Interviewer: The target is the ribosomal processing cysteine protease Prp from Eubacteriales: MICVRLYFKNYNLYRFRVEGHANYSRHGSDIVCAGVSTLVLTTINSIDAFLDETISINEQDEKKGIIDCTFLERENGVYNAQTTILLKSMVLGLESIEQKYGEYISIKKLKPKDFR

The starting nanobody is: QVQLVESGGGLVQAGGSLRLSCAASGRTDGIGLMGWYRQAPGKQRELVAAILGRRITNYGDFVKGRFTISRGNAKNTVYLQMNSLSVEDTAVYYCAAGEKDLFSLDIATESRYAYWGQGTQVTVSS

Computed backbone of the complex, before any changes:
């Protein structure tokens, strides 16, 4: 199962963590893994290529399927609107995958109240 | 073939600063990952800082905000700004580079770095 954690402050995504693999389903898991990886990596690469965001890699492990990164300016309350749209596009895509393949992916949205 | 040339090393007093530079030359159009490793006598080589693309970064835990990696205006140059230096930072600092891989955000593993510089000595005196 792929677990996605989305970290919000002031209604803006500033960090996300993706971990796990759907390793045992021949058809469903391959599509889910490929879709999630493509969506996350394309979003990160697009932000880096086109926008001025500092992206700090908190943890990465390809064998465990871990990607955890923080957008440092957003962590400090500076929200670029173009970055926000790209991140919303990524979240929309992840939620769409969850709706169709909910046995293989779980998404949690975390807010400051959830950190207490 | 990619060649990496470090500069900016030397002797500095504790609490001081140094700026390391690394320039890549040769067939650099496939290079997307650059970083700094260090090796002190009797220790294993360790990641100091890495940058992928323009501003995707990772730092060794010991850095604790003291160092900053950046790219120069020429895409084939990276810098390491080193502040608040201590004797424990004394080491040979190596520039390293790897090819772009759009399917990976692994910027800390040494095997990602195919090209290595000769190293530059940084010595911090008390």

Designer: All structures and outcomes here are computed predictions, untested by experiment.

Interviewer: Numbering sequentially along each chain, the first round is L105Y+I107E in CDR3. Would it help or hurt the interaction?

Designer: Binder Leu105 rests against target Leu41 and Ile44, while binder Ile107 grazes target Ile57. The pair is predicted to hurt badly. Tyr105 adds contacts, including a hydrogen bond to target Asn45, and Glu107 hardly engages. Bulk or charge may suit this nonpolar patch poorly, but neither replacement is isolated.

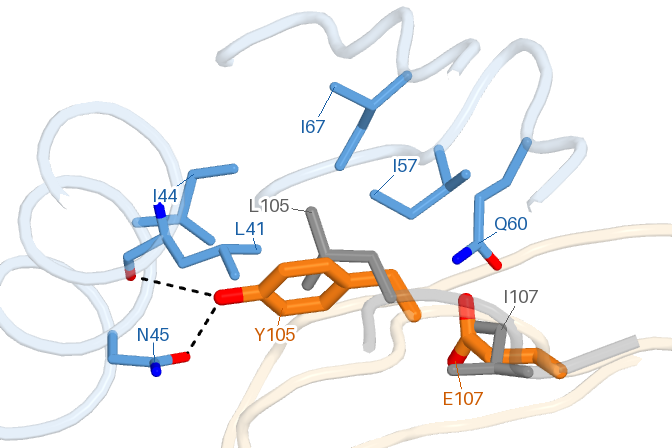
L105Y+I107E near target Leu41, Ile44, Asn45 and Ile57, with old side chains gray, new ones orange and target residues blue. The close-ups each come from a single predicted structure, whose polar contacts are dashed; only those that persist from model to model count as bonds in the text.

Interviewer: If I56L in CDR2 were the only difference, would binding remain the same?

Designer: Binder Ile56 nestles among target Ile44, Asp48, Ile55 and Ile57. Predicted binding decreases sharply, and the nanobody cannot be placed reliably. Leucine is similarly hydrophobic, so isoleucine's branching probably matters.

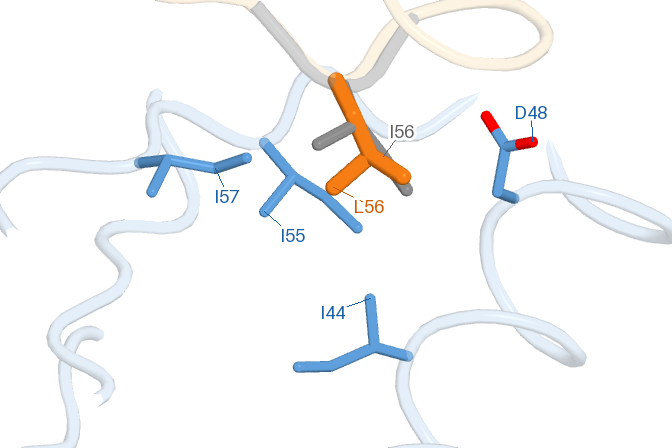
I56L with target Ile44, Asp48, Ile55 and Ile57.

Interviewer: Describe the change in predicted affinity from R55S.

Designer: Binder Arg55 forms a salt bridge with target Glu73 and lies along Glu53 and Thr54. Predicted affinity falls. Serine keeps the backbone bonds to target Asp48 and Ile55 but loses Glu73 and Thr54, suggesting that reach and positive charge count.

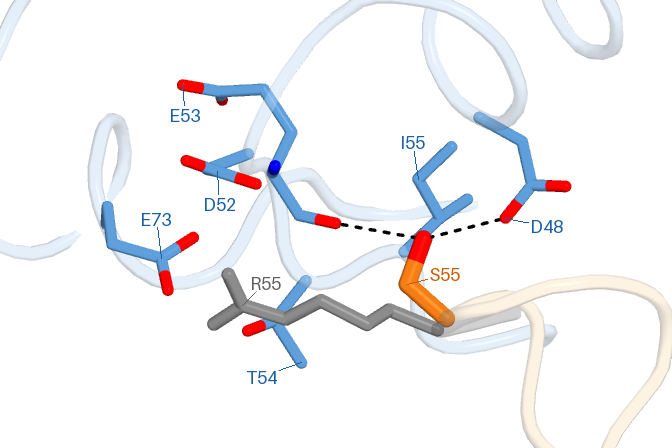
R55S with target Asp48, Glu53, Thr54 and Glu73.

Interviewer: Would R54V+I56F help or hurt?

Designer: Binder Arg54 pairs with target Asp52 and hydrogen-bonds to the backbone at a helix end; binder Ile56 fills its hydrophobic niche. The prediction is much worse, with no dependable placement. Losing Ile56 could explain that, though valine's share is unknown.

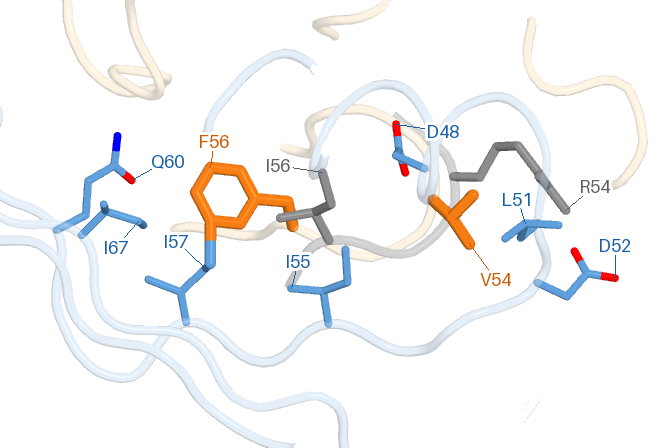
R54V+I56F with target Asp48, Asp52, Ile55 and Ile57.

Interviewer: With only T57V changed, would binding stay the same?

Designer: Binder Thr57 pairs backbone to backbone with target strand residues Ile55 and Ile57. Predicted binding increases, making this the best design so far. Valine keeps that pairing and adds packing against target Ser56; its preference for strands may also help.

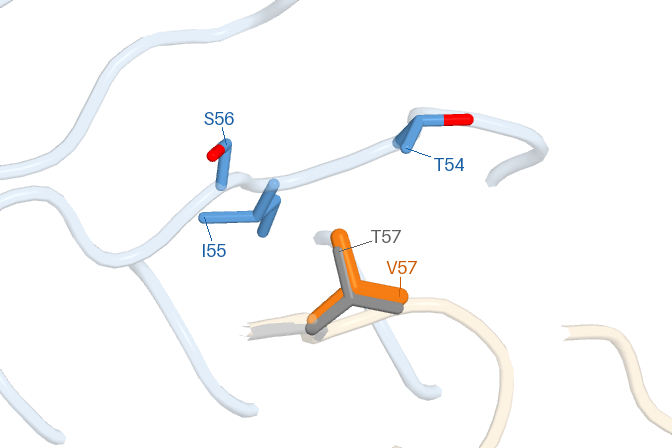
T57V with target Thr54, Ile55 and Ser56.

Interviewer: Building on that, how does R54N change predicted affinity?

Designer: Binder Arg54 holds target Asp52 and the backbone of Asp48, Ala49 and Leu51. Predicted affinity holds steady, so arginine stays. Asparagine still bonds to target Asp48, while binder Arg55 takes over the salt bridge, perhaps compensating.

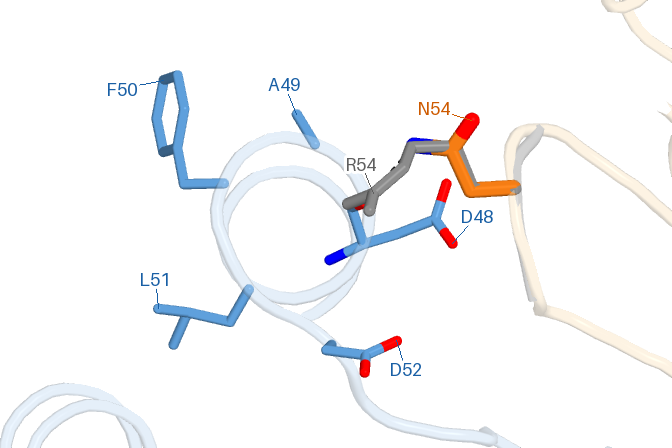
R54N with target Asp48, Ala49, Leu51 and Asp52.

Interviewer: Would N58R help or hurt?

Designer: Binder Asn58 hydrogen-bonds to the backbone of target Ile57. The replacement is predicted to help and is carried forward. Arginine lies against that isoleucine instead, so its long aliphatic stem may be worth more than the lost bond.

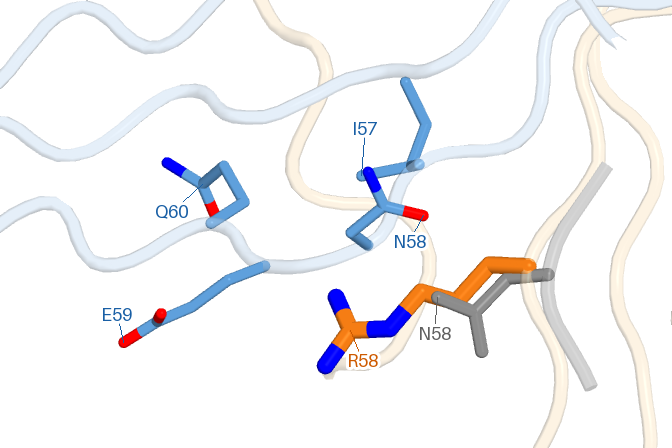
N58R with target Ile57, Asn58, Glu59 and Gln60.

Interviewer: Would binding be unchanged with E99Y+I107M?

Designer: Neither CDR3 residue touches the target consistently in the best design so far. Predicted binding increases, and both replacements are kept. Tyr99 makes no lasting contact and Met107 only brushes target Ile57, so the contacts don't explain the gain, and neither earns individual credit.

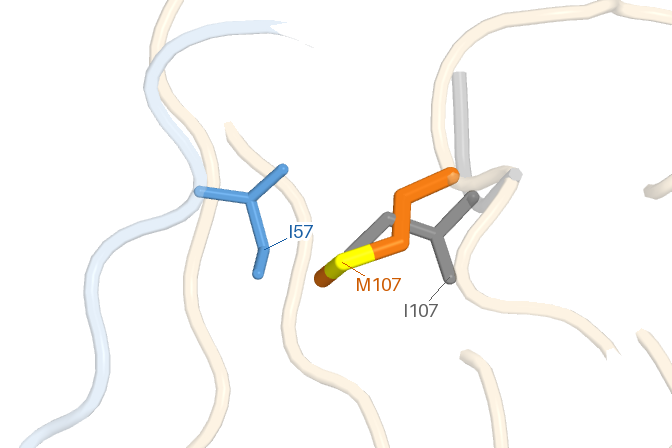
I107M with target Ile57.

Interviewer: What happens to predicted affinity with V57Y+D106T?

Designer: Binder Val57 pairs with the target strand, and binder Asp106 skims target Gln60. Predicted affinity falls steeply. Thr106's backbone bonds to that glutamine, but Tyr57 loses the strand pairing and binder Ile56 leaves target Ile44. The ring may disrupt the alignment, though the effects aren't separated.

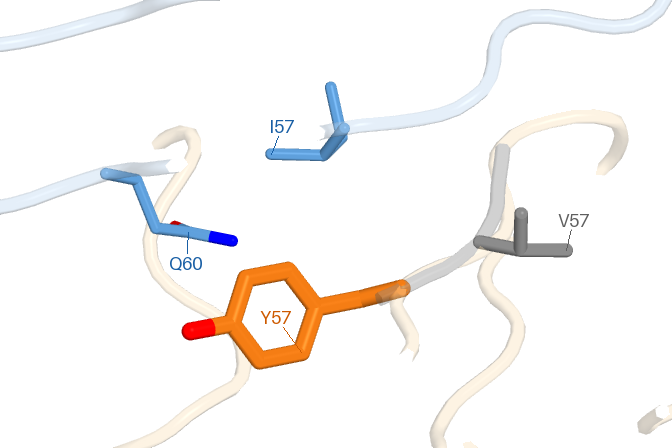
V57Y with target Ile57 and Gln60, the old binder laid onto the new pose.

Interviewer: Does R55K help or hurt?

Designer: Binder Arg55 still reaches target Glu53, Thr54 and Glu73. The prediction shows no real difference, so arginine stays. Lysine forms salt bridges with target Glu73 and Asp52, while binder Arg54 gives up the latter. Either long, positive side chain seems to suit this acidic patch.

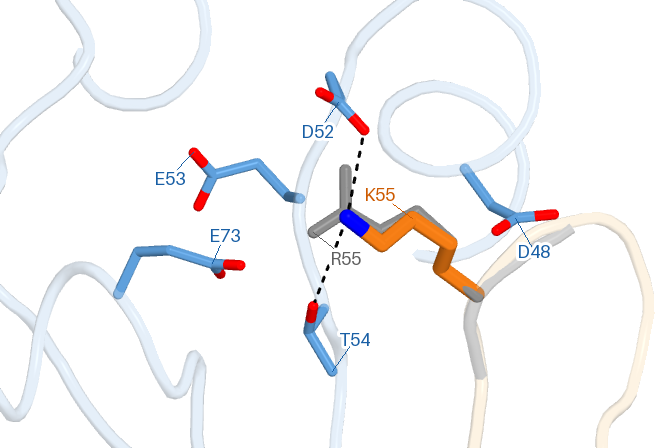
R55K with target Asp52, Glu53, Thr54 and Glu73.

Interviewer: If L105V were the only difference, would binding remain the same?

Designer: Binder Leu105 now sits against target Leu41, Ile44 and Ile67. Predicted binding stays about level, and leucine is retained. Valine trades target Leu41 for Ile57 and Gln60, and binder Met107 settles against target Ile57, which may balance the loss.

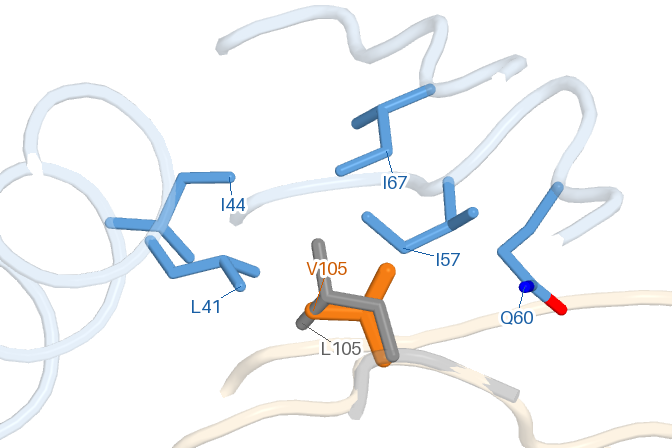
L105V with target Leu41, Ile44, Ile57, Gln60 and Ile67.

Interviewer: Describe the effect of L102Q on predicted affinity.

Designer: Binder Leu102 bonds to target Asn45 through its backbone. Predicted affinity holds steady, so the replacement is dropped. Glutamine adds a side-chain bond to the same asparagine, possibly just repaying the cost of shedding water.

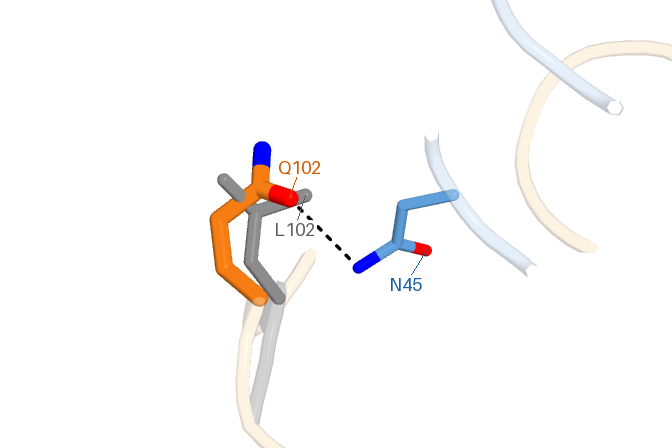
L102Q with target Asn45.

Interviewer: Would R55Y+I56W help or hurt?

Designer: Binder Arg55 meets the acidic patch, and Ile56 sits among the target's isoleucines. The pair is predicted to hurt greatly. The nanobody shifts, with Trp56 reaching target Gln60 and Ile67. Despite new salt bridges elsewhere, binder Val57 loses its backbone bond to target Ile55. Together, the rings probably crowd the original fit.

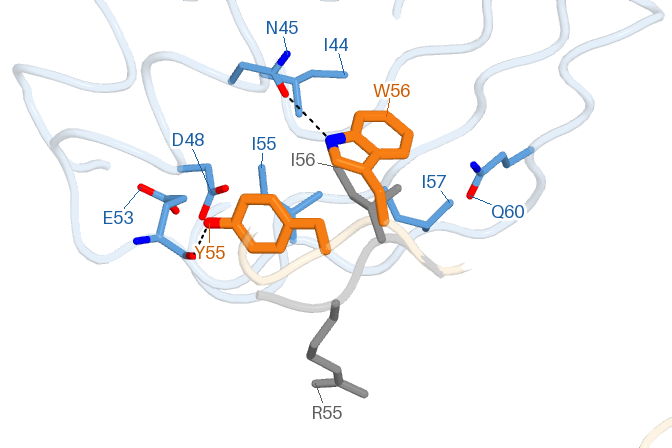
R55Y+I56W with target Ile44, Asp48, Ile55 and Ile57, the old binder laid onto the new pose.

Interviewer: Would binding stay the same with R55W+D106Y?

Designer: Binder Arg55 pairs with target Glu73, while binder Asp106 lightly touches target Gln60. Predicted binding decreases sharply. Trp55 lies over target Asp48, Asp52 and Glu53, and Tyr106 over target Gln60, Asp61 and Glu62. Losing the salt bridge and covering acidic groups may outweigh the added packing, but neither replacement can be blamed alone.

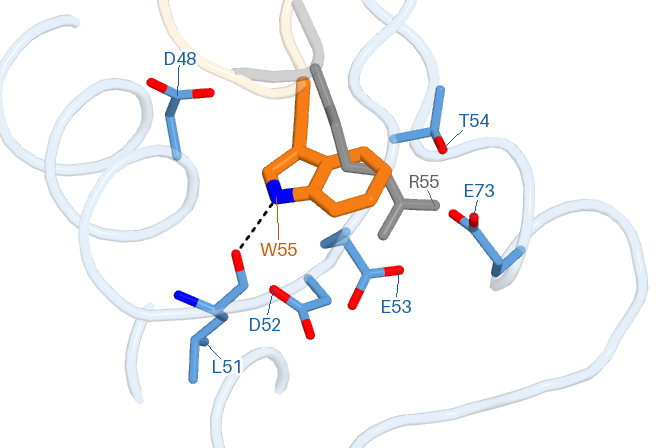
R55W with target Asp48, Asp52, Glu53 and Glu73.

Interviewer: How does predicted affinity respond to A114D?

Designer: Binder Ala114, in CDR3, has no persistent target contact. Predicted affinity is essentially unchanged, and alanine stays. Aspartate finds no partner either, which probably explains the tolerance.

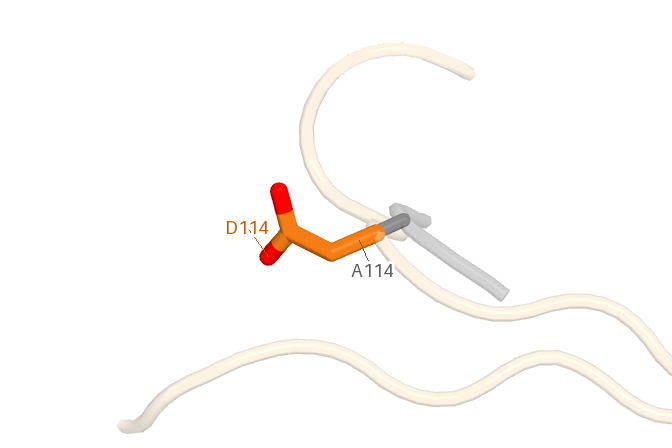
A114D, with no target residue close enough to draw.

Interviewer: Which design is best overall?

Designer: The one carrying T57V+N58R+E99Y+I107M. It is predicted to bind far better than the start, with a confidently modelled interface: QVQLVESGGGLVQAGGSLRLSCAASGRTDGIGLMGWYRQAPGKQRELVAAILGRRIVRYGDFVKGRFTISRGNAKNTVYLQMNSLSVEDTAVYYCAAGYKDLFSLDMATESRYAYWGQGTQVTVSS

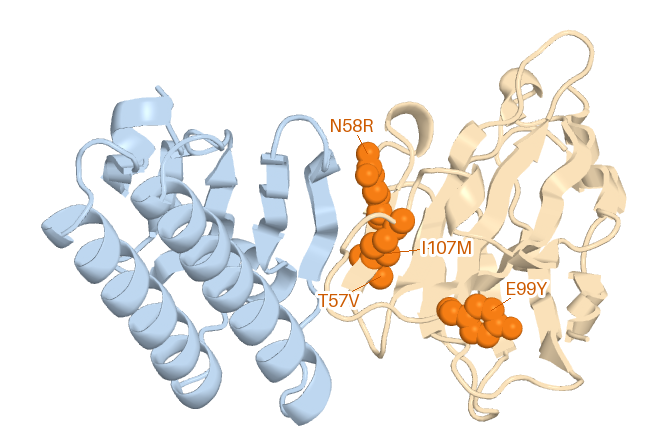
The final complex, with the target pale blue, the binder pale orange and side chains that differ from the start as orange spheres.

Interviewer: What does this target want from a binder?

Designer: The predictions favor a CDR2 backbone paired with the target strand at Ile55 and Ile57. On the binder, they favor isoleucine at 56, compact valine at 57, arginine at 58, and arginine or lysine at 55 facing the target's acidic residues. Position 54 accepts arginine or asparagine, both hydrogen-bonding to the helix end.

In CDR3, they favor leucine or valine at 105 against target Ile44, and Tyr99 with Met107 as a pair, while 102 and 114 tolerate the replacements tried. They argue against serine at 55, even a leucine at 56 and, on the evidence of paired replacements only, bulky aromatics at 55 through 57, 105 or 106.